# Editing a minibinder against the regulator HpaR

The starting design was a three-helix minibinder of 63 residues, and its target was HpaR, the homoprotocatechuate degradation operon regulator from Burkholderiaceae. All structures and binding outcomes described here were computed, and none was measured.

Target sequence: MTGEFQHRNLPMLLLQAREAAMSVFRPILKRFSLTEQQWRIIRVLHDHPIGEMEAGQIAKECCILSPSLTGVLERMERDGLVQRVRPAQDQRKVVVSLSANSKALVARIGPLIEEQYRRIEDKIGIPRLNELCEVLDDLKTGIASVDPVGHGVVPERVAPPGLSAENDPLTDDDPEIETFAH

Starting binder: MNRYERAILRFLKQHEPKVFYAILSQFKSGKLSQDEVRLAAYQMAEFLAGEKDFQEFMREALQ

Backbone model:
């Protein structure tokens, strides 16, 4: 055995593939002053058959934790990109839909996004790209059926390179922020 | 928690307090783990990365 691991580092490969794909789309989003998170929300709402979704469903579909999604949606609503409505029958729910401004943005951005997909298809082939999407769906389904091993399976934290990873003993003593350190 | 993560949370408390207190409440109730608090902070940092007030705040906080 030449190393400790028997398998390819699948999470790293998926990360690299995601970054490669986003490298061709990110400049388009930047031209329209959209973050990747905002575009994910716009795209999932656009693709939804009814054109509206509960905030909880958006959180799941976009892989954004609920408190962060609330902050993103509040800014998007303030900027006129979405509307949020609390249904009269259940005021605990928040239903989100695209504004006319967002629909206009999609109409402008969509052709640019589709042109980048054509370039990718020219390199990889349409059947291979479709097969890849199916395999990724199967992977998500298969992993969802696997029970986590205890509490030892936690997401990796990322900090910018060059920063200390330790708690500083002389940092800001805000007691609410320090609550998270315990 | 490192200095970068603390700086994000300080920014949120000052400039996005609804987000900050939602994170705090969900952590105290056990709905978020410590790692999920970190992830939520990083998600907000990614969203705010292009904002000048966030950039200036983080620059000063990490000096």
């Amino acid at each position: 055995m030449t190393g400790e691991f028997q398998h390819r580092n699948l999470p790293m490969l998926l990360l690299q593939a995601r970054e490669a794909a986003m490298s061709v789309f990110r400049p388009i989003l930047k031209r329209f002053s959209l973050t990747e998170q905002q575009w994910r929300i716009i795209r999932v709402l656009h693709d939804h058959p009814i054109g509206e979704m509960e905030a909880g469903q958006i959180a799941k579909e976009c892989c954004i934790l609920s408190p962060s999604l609330t902050g993103v949606l509040e800014r998007m609503e303030r900027d006129g990109l979405v509307q949020r409505v609390r249904p009269a029958q259940d005021q605990r729910k928040v239903v989100v839909s695209l504004s006319a401004n967002s629909k206009a943005l999609v109409a402008r951005i969509g052709p640019l996004i589709e042109e980048q997909y054509r370039r990718i298809e020219d390199k990889i082939g349409i059947p291979r790209l479709n097969e890849l999407c199916e395999v990724l769906d199967d992977l998500k389904t298969g992993i969802a059926s696997v029970d986590p091993v205890g509490h030892g399976v936690v997401p990796e934290r990322v900090a910018p390179p060059g920063l200390s990873a330790e708690n500083d003993p002389l940092t800001d003593d805000d007691p609410e922020i320090e609550t998270f350190a315990h | 928690m490192n200095r970068y993560e603390r700086a994000i949370l300080r920014f949120l408390k000052q400039h996005e307090p609804k987000v900050f207190y939602a994170i705090l409440s969900q952590f105290k109730s056990g709905k978020l783990s410590q790692d999920e608090v970190r992830l939520a902070a990083y998600q907000m940092a990614e969203f705010l990365a292009g904002e000048k007030d966030f950039q200036e705040f983080m620059r000063e906080a990490l000096q």

Binder helices 1 and 2 held the target's acidic C-terminal segment. The binder's Leu9, Phe20, Leu24 and Phe27 gathered around target Ile177 and Phe180, while its Arg3, Arg6, Arg10 and Lys13 paired with nearby carboxylates. Helix 3 crossed a second surface, running from target Leu65 and Ser68 past Gln37 to Arg75. This design was the first reference, the best so far, on which each edit was made and against which it was judged.

1. The variant p.Val37Ile, in helix 3, underperformed the reference in silico. Valine had rested against target Phe180, and isoleucine did the same, so its extra carbon found no new partner. Other contacts shifted, and binder Arg3 and Asp35 lost their salt bridges to target Asp168 and Arg157. The added bulk may have nudged a snug fit, and valine was kept.

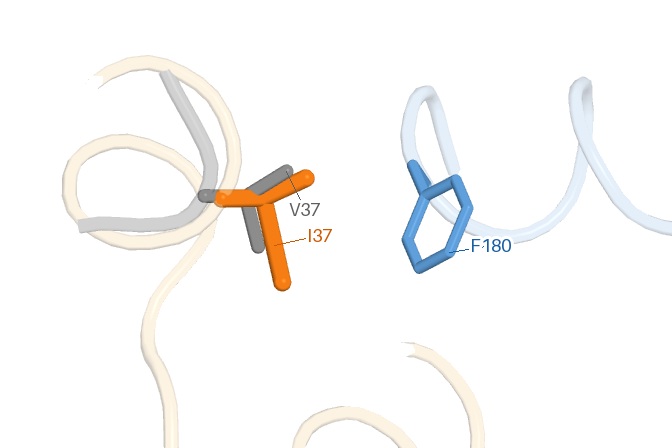
Binder p.Val37Ile is shown with the old side chain in gray, the new one in orange and target Phe180 in blue. Here and below, any dashes link polar atoms that lie close in one sampled model; the description keeps to bonds found in a majority of the models.

2. With p.Glu46Arg, further along helix 3, the design became a far poorer predicted binder. Glutamate had leaned on target Gln37 close to the like charge of target Glu36, so a positive side chain might have seemed attractive. However, the variant could not be placed reliably on the target, which left no new contacts to explain the result. Glu46 stayed.

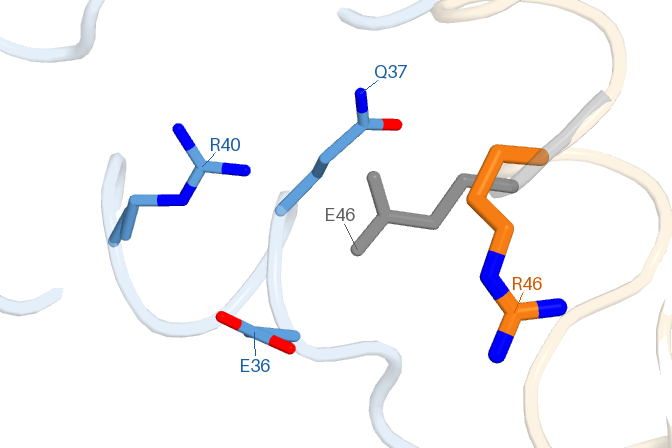
Binder p.Glu46Arg is shown with target Glu36, Gln37 and Arg40.

3. The edit p.Arg38Glu, also in helix 3, left predicted binding about the same and was not retained. Arginine had sat near the like charge of target Arg157, but glutamate formed no lasting contact in its place. Binder Asp35 also lost its salt bridge to that arginine, which may have offset any relief from repulsion.

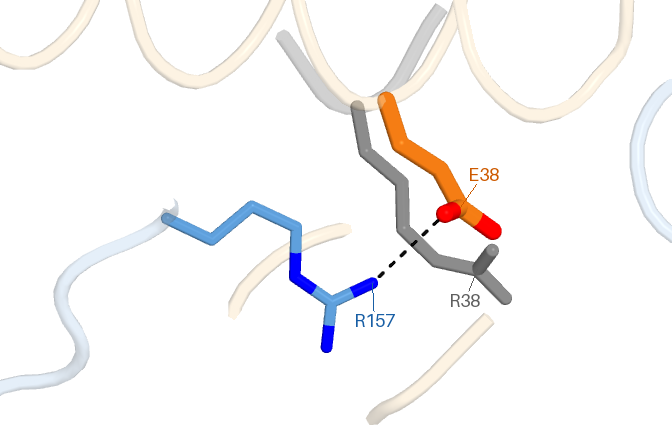
Binder p.Arg38Glu appears beside target Arg157.

4. Near the end of helix 3, p.Phe47Asp was predicted to boost binding. The aromatic ring had lain among target Thr35, Gln38, Val72 and Arg75, a mostly polar group. Aspartate still touched Val72, and it added a hydrogen bond to Thr35 and a salt bridge to Arg75. Although neighboring contacts also shifted, the likely lesson was that this site suited a polar partner better than a large hydrophobic one. The variant became the reference.

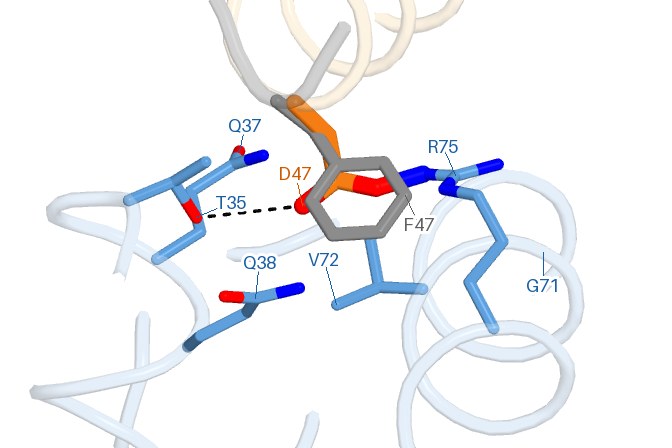
Binder p.Phe47Asp is shown among target Thr35, Gln38, Val72 and Arg75.

5. After p.Val19Gln in helix 2, the modelled interaction got weaker. Valine had only grazed target Pro67 and Gly71, whereas glutamine hydrogen-bonded to the backbone of both and reached Thr70. Meanwhile, binder Lys18 lost its salt bridge to target Glu74, and binder Gln26 and Leu39 came away from target Pro67 and Val154. The new bonds perhaps did not repay those losses and the cost of stripping water from an amide. The edit was dropped.

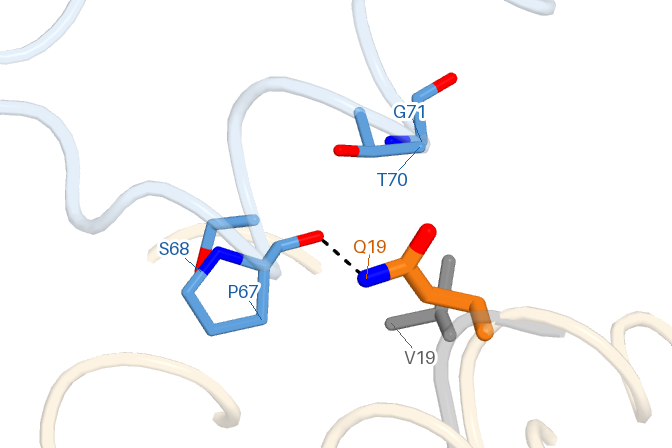
Binder p.Val19Gln is drawn with target Pro67, Ser68, Thr70 and Gly71.

6. The helix 2 variant p.Gln26Arg was less likely to bind, by the model, and was set aside. Both side chains lay against target Pro67, so the new charge gained no partner. The links from binder Lys18 to target Glu74 and from binder Leu39 to target Val154 again disappeared, but the local contact did not explain the decline.

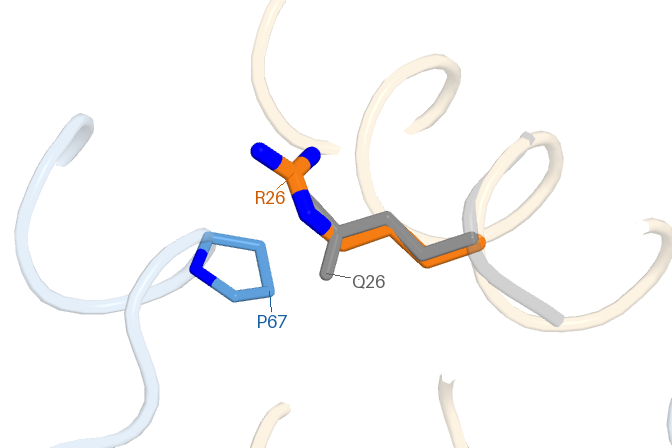
Binder p.Gln26Arg appears next to target Pro67.

7. In helix 3, p.Leu48Ala was predicted to diminish binding. Leucine had pressed against target Arg75, which alanine could scarcely reach, and binder Lys18 lost its pairing with target Glu74. An arginine has a hydrocarbon stem as well as a charged tip, and covering it with a sizeable nonpolar group was probably useful. Leu48 remained.

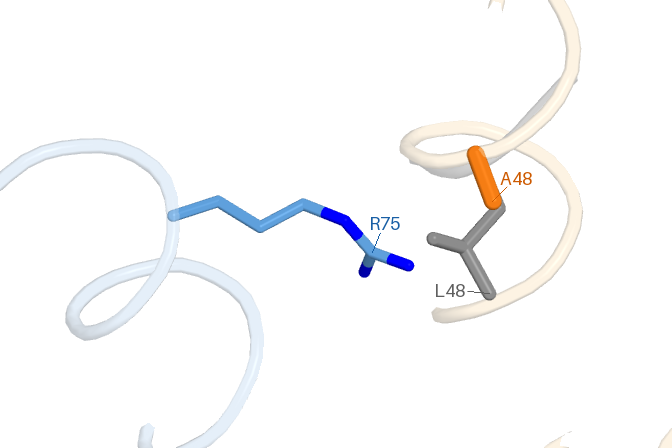
Binder p.Leu48Ala is shown with target Arg75.

8. The variant p.Glu36Asp, in binder helix 3, outperformed the reference in silico and replaced it. The edit kept the charge and shortened the side chain by one carbon. Both residues merely brushed target Leu65, and the only other change was that binder Leu39 left target Val154. The contacts did not account for this gain.

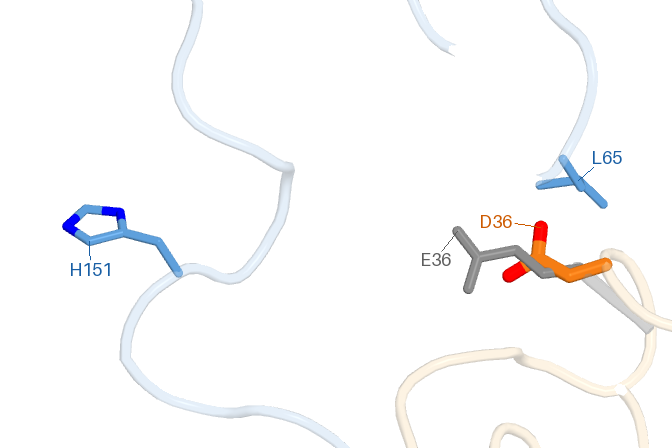
Binder p.Glu36Asp is drawn with target Leu65 and His151.

9. With p.Glu16Met, in the loop between helices 1 and 2, the modelled interaction got stronger. Glutamate had formed a salt bridge with target Arg75 but also lay near the negative charge of target Glu74. Methionine settled against target Gly71 and Arg75, while binder Asp47 regained a hydrogen bond to target Thr35 and added a backbone one with Arg75. A flexible, neutral side chain plausibly suited this patch of mixed charge. The edit joined the reference.

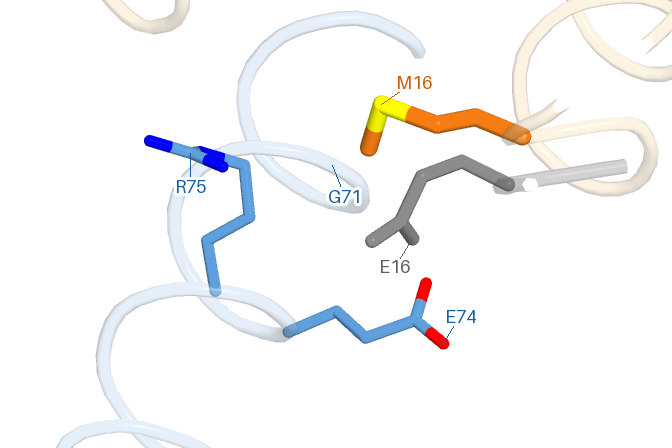
Binder p.Glu16Met appears with target Gly71, Glu74 and Arg75.

10. Early in helix 2, p.Lys18Ser made no appreciable difference to predicted binding. In this reference, lysine no longer had a consistent partner. Serine gained a hydrogen bond to target Glu74, while packing was lost between binder Arg3 and target Asp168 and between binder Asp47 and target Arg75. These changes may have balanced out, and lysine was kept.

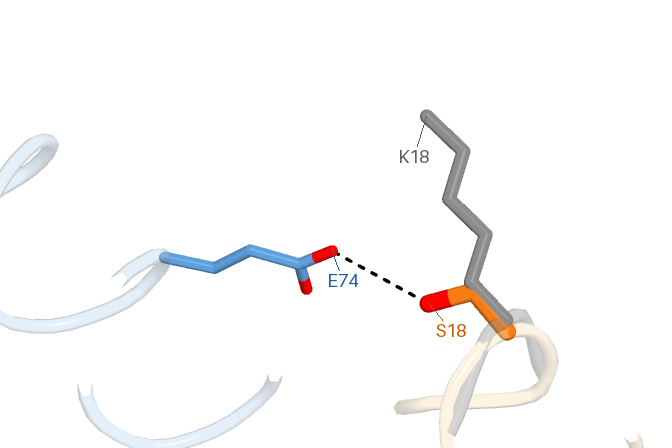
Binder p.Lys18Ser is shown beside target Glu74.

11. The charge reversal p.Arg3Asp, at the start of helix 1, performed much like the reference in silico and was not adopted. Arginine had touched target Leu170 and formed a salt bridge with Asp168, whereas aspartate held no steady contact. Those interactions apparently contributed little, as often happens where water competes for charged groups.

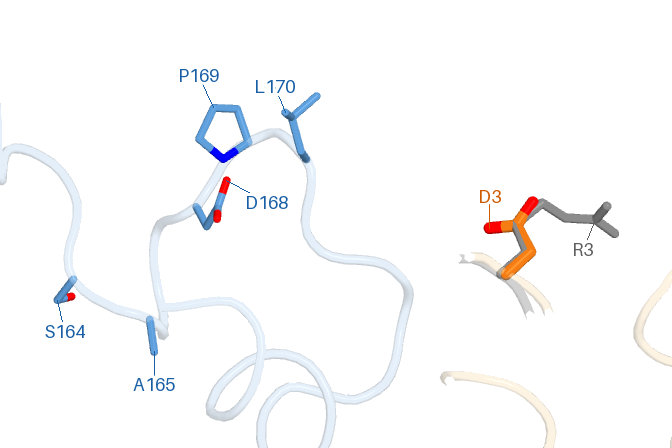
Binder p.Arg3Asp is drawn with target Ser164, Ala165, Asp168, Pro169 and Leu170.

12. The variant p.Phe27Lys, in helix 2, was about as likely to bind as the reference, by the model. Phenylalanine had covered target Thr179 and Phe180, and lysine kept only the latter contact, presumably through its hydrocarbon stem. A new salt bridge from binder Arg38 to target Glu166 may have compensated. The reference was unchanged.

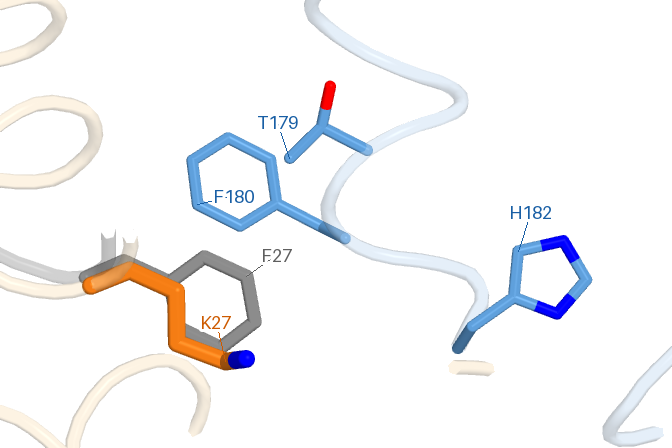
Binder p.Phe27Lys appears with target Thr179, Phe180 and His182.

13. Following p.Lys13Arg in helix 1, the modelled interaction held level. Arginine preserved lysine's salt bridges to target Asp174 and Glu176, although some packing was lost, as was the bridge from binder Arg10 to target Asp172. Either positive side chain seemed adequate here, and Lys13 stayed.

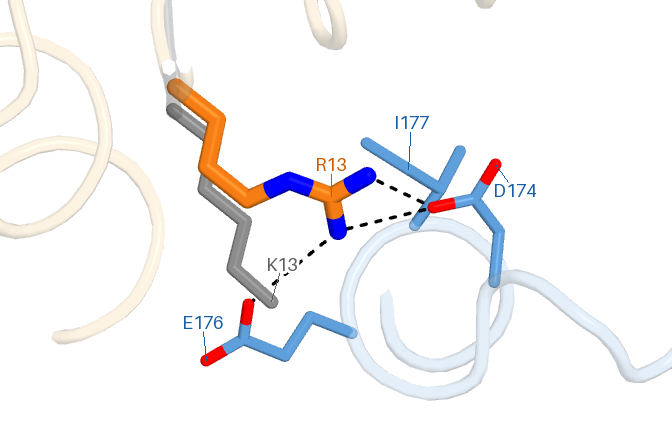
Binder p.Lys13Arg is shown with target Asp174, Glu176 and Ile177.

14. The helix 3 edit p.Glu46Asp was predicted to diminish binding sharply and was rejected. Glutamate had rested on target Gln37 despite the nearby negative charges of target Glu36 and Glu156. Aspartate only skimmed target Thr35 and Gln37, and binder Asp47 lost its packing against target Arg75. Since arginine had also fared badly, this position probably depended on glutamate's particular reach and chemistry, and a negative charge alone was not enough.

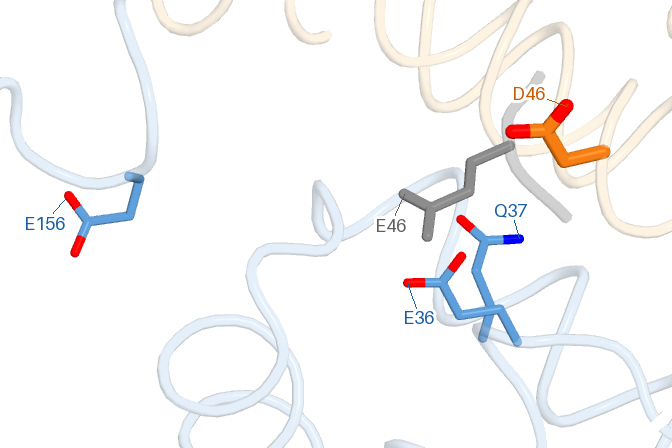
Binder p.Glu46Asp is drawn with target Glu36, Gln37 and Glu156.

15. In helix 1, p.Arg3Lys gave neither a better nor a poorer predicted binder and was not carried forward. Lysine hardly reached target Asp168, giving up arginine's salt bridge there and its contact with target Leu170. Together with the aspartate variant, this suggested a position tolerant of either charge.

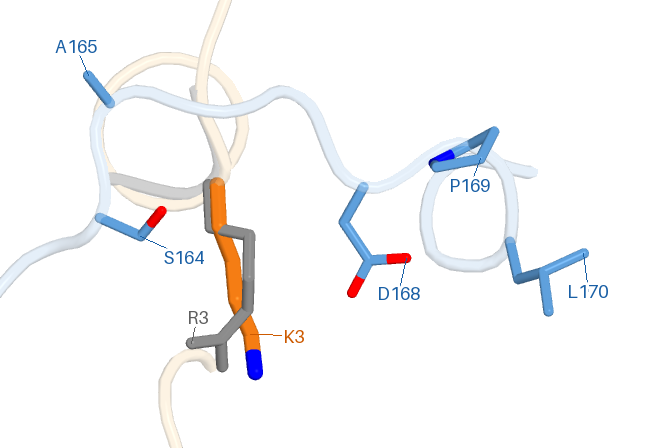
Binder p.Arg3Lys appears with target Ser164, Ala165, Asp168, Pro169 and Leu170.

The best design overall was variant 9, carrying p.Glu16Met + p.Glu36Asp + p.Phe47Asp. It far outperformed the starting design in silico, and its interface was predicted with confidence.

Final binder: MNRYERAILRFLKQHMPKVFYAILSQFKSGKLSQDDVRLAAYQMAEDLAGEKDFQEFMREALQ

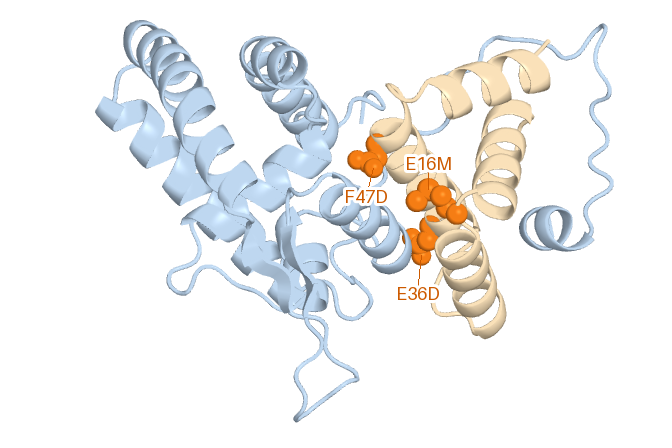
The final complex is shown with the target in pale blue, the binder in pale orange and the side chains that differ from the start as orange spheres.

The predictions favored a binder that surrounded target Arg75 with both polar and nonpolar partners. On the binder, this meant a short acid at position 47, also bonding to target Thr35 and Gln38, with methionine at 16 and leucine at 48 for packing. They strongly favored glutamate at binder position 46, against target Gln37, and preferred aspartate at binder position 36 for reasons the contacts left open.

The rest of the modelled interface relied on hydrophobic binder residues, including Leu9, Phe20, Ile23 and Leu24 around target Ile177 and Phe180, and on hydrogen bonds from binder Gln43, though none of these was varied. Basic side chains on helix 1 faced the target's acidic segment, with lysine or arginine serving at position 13. Binder positions 3, 18, 27 and 38 tolerated the edits tried. The changes to avoid in the binder, by these predictions, were shortening Glu46 or reversing its charge, trimming Leu48, enlarging Val37, and placing glutamine at 19 or arginine at 26.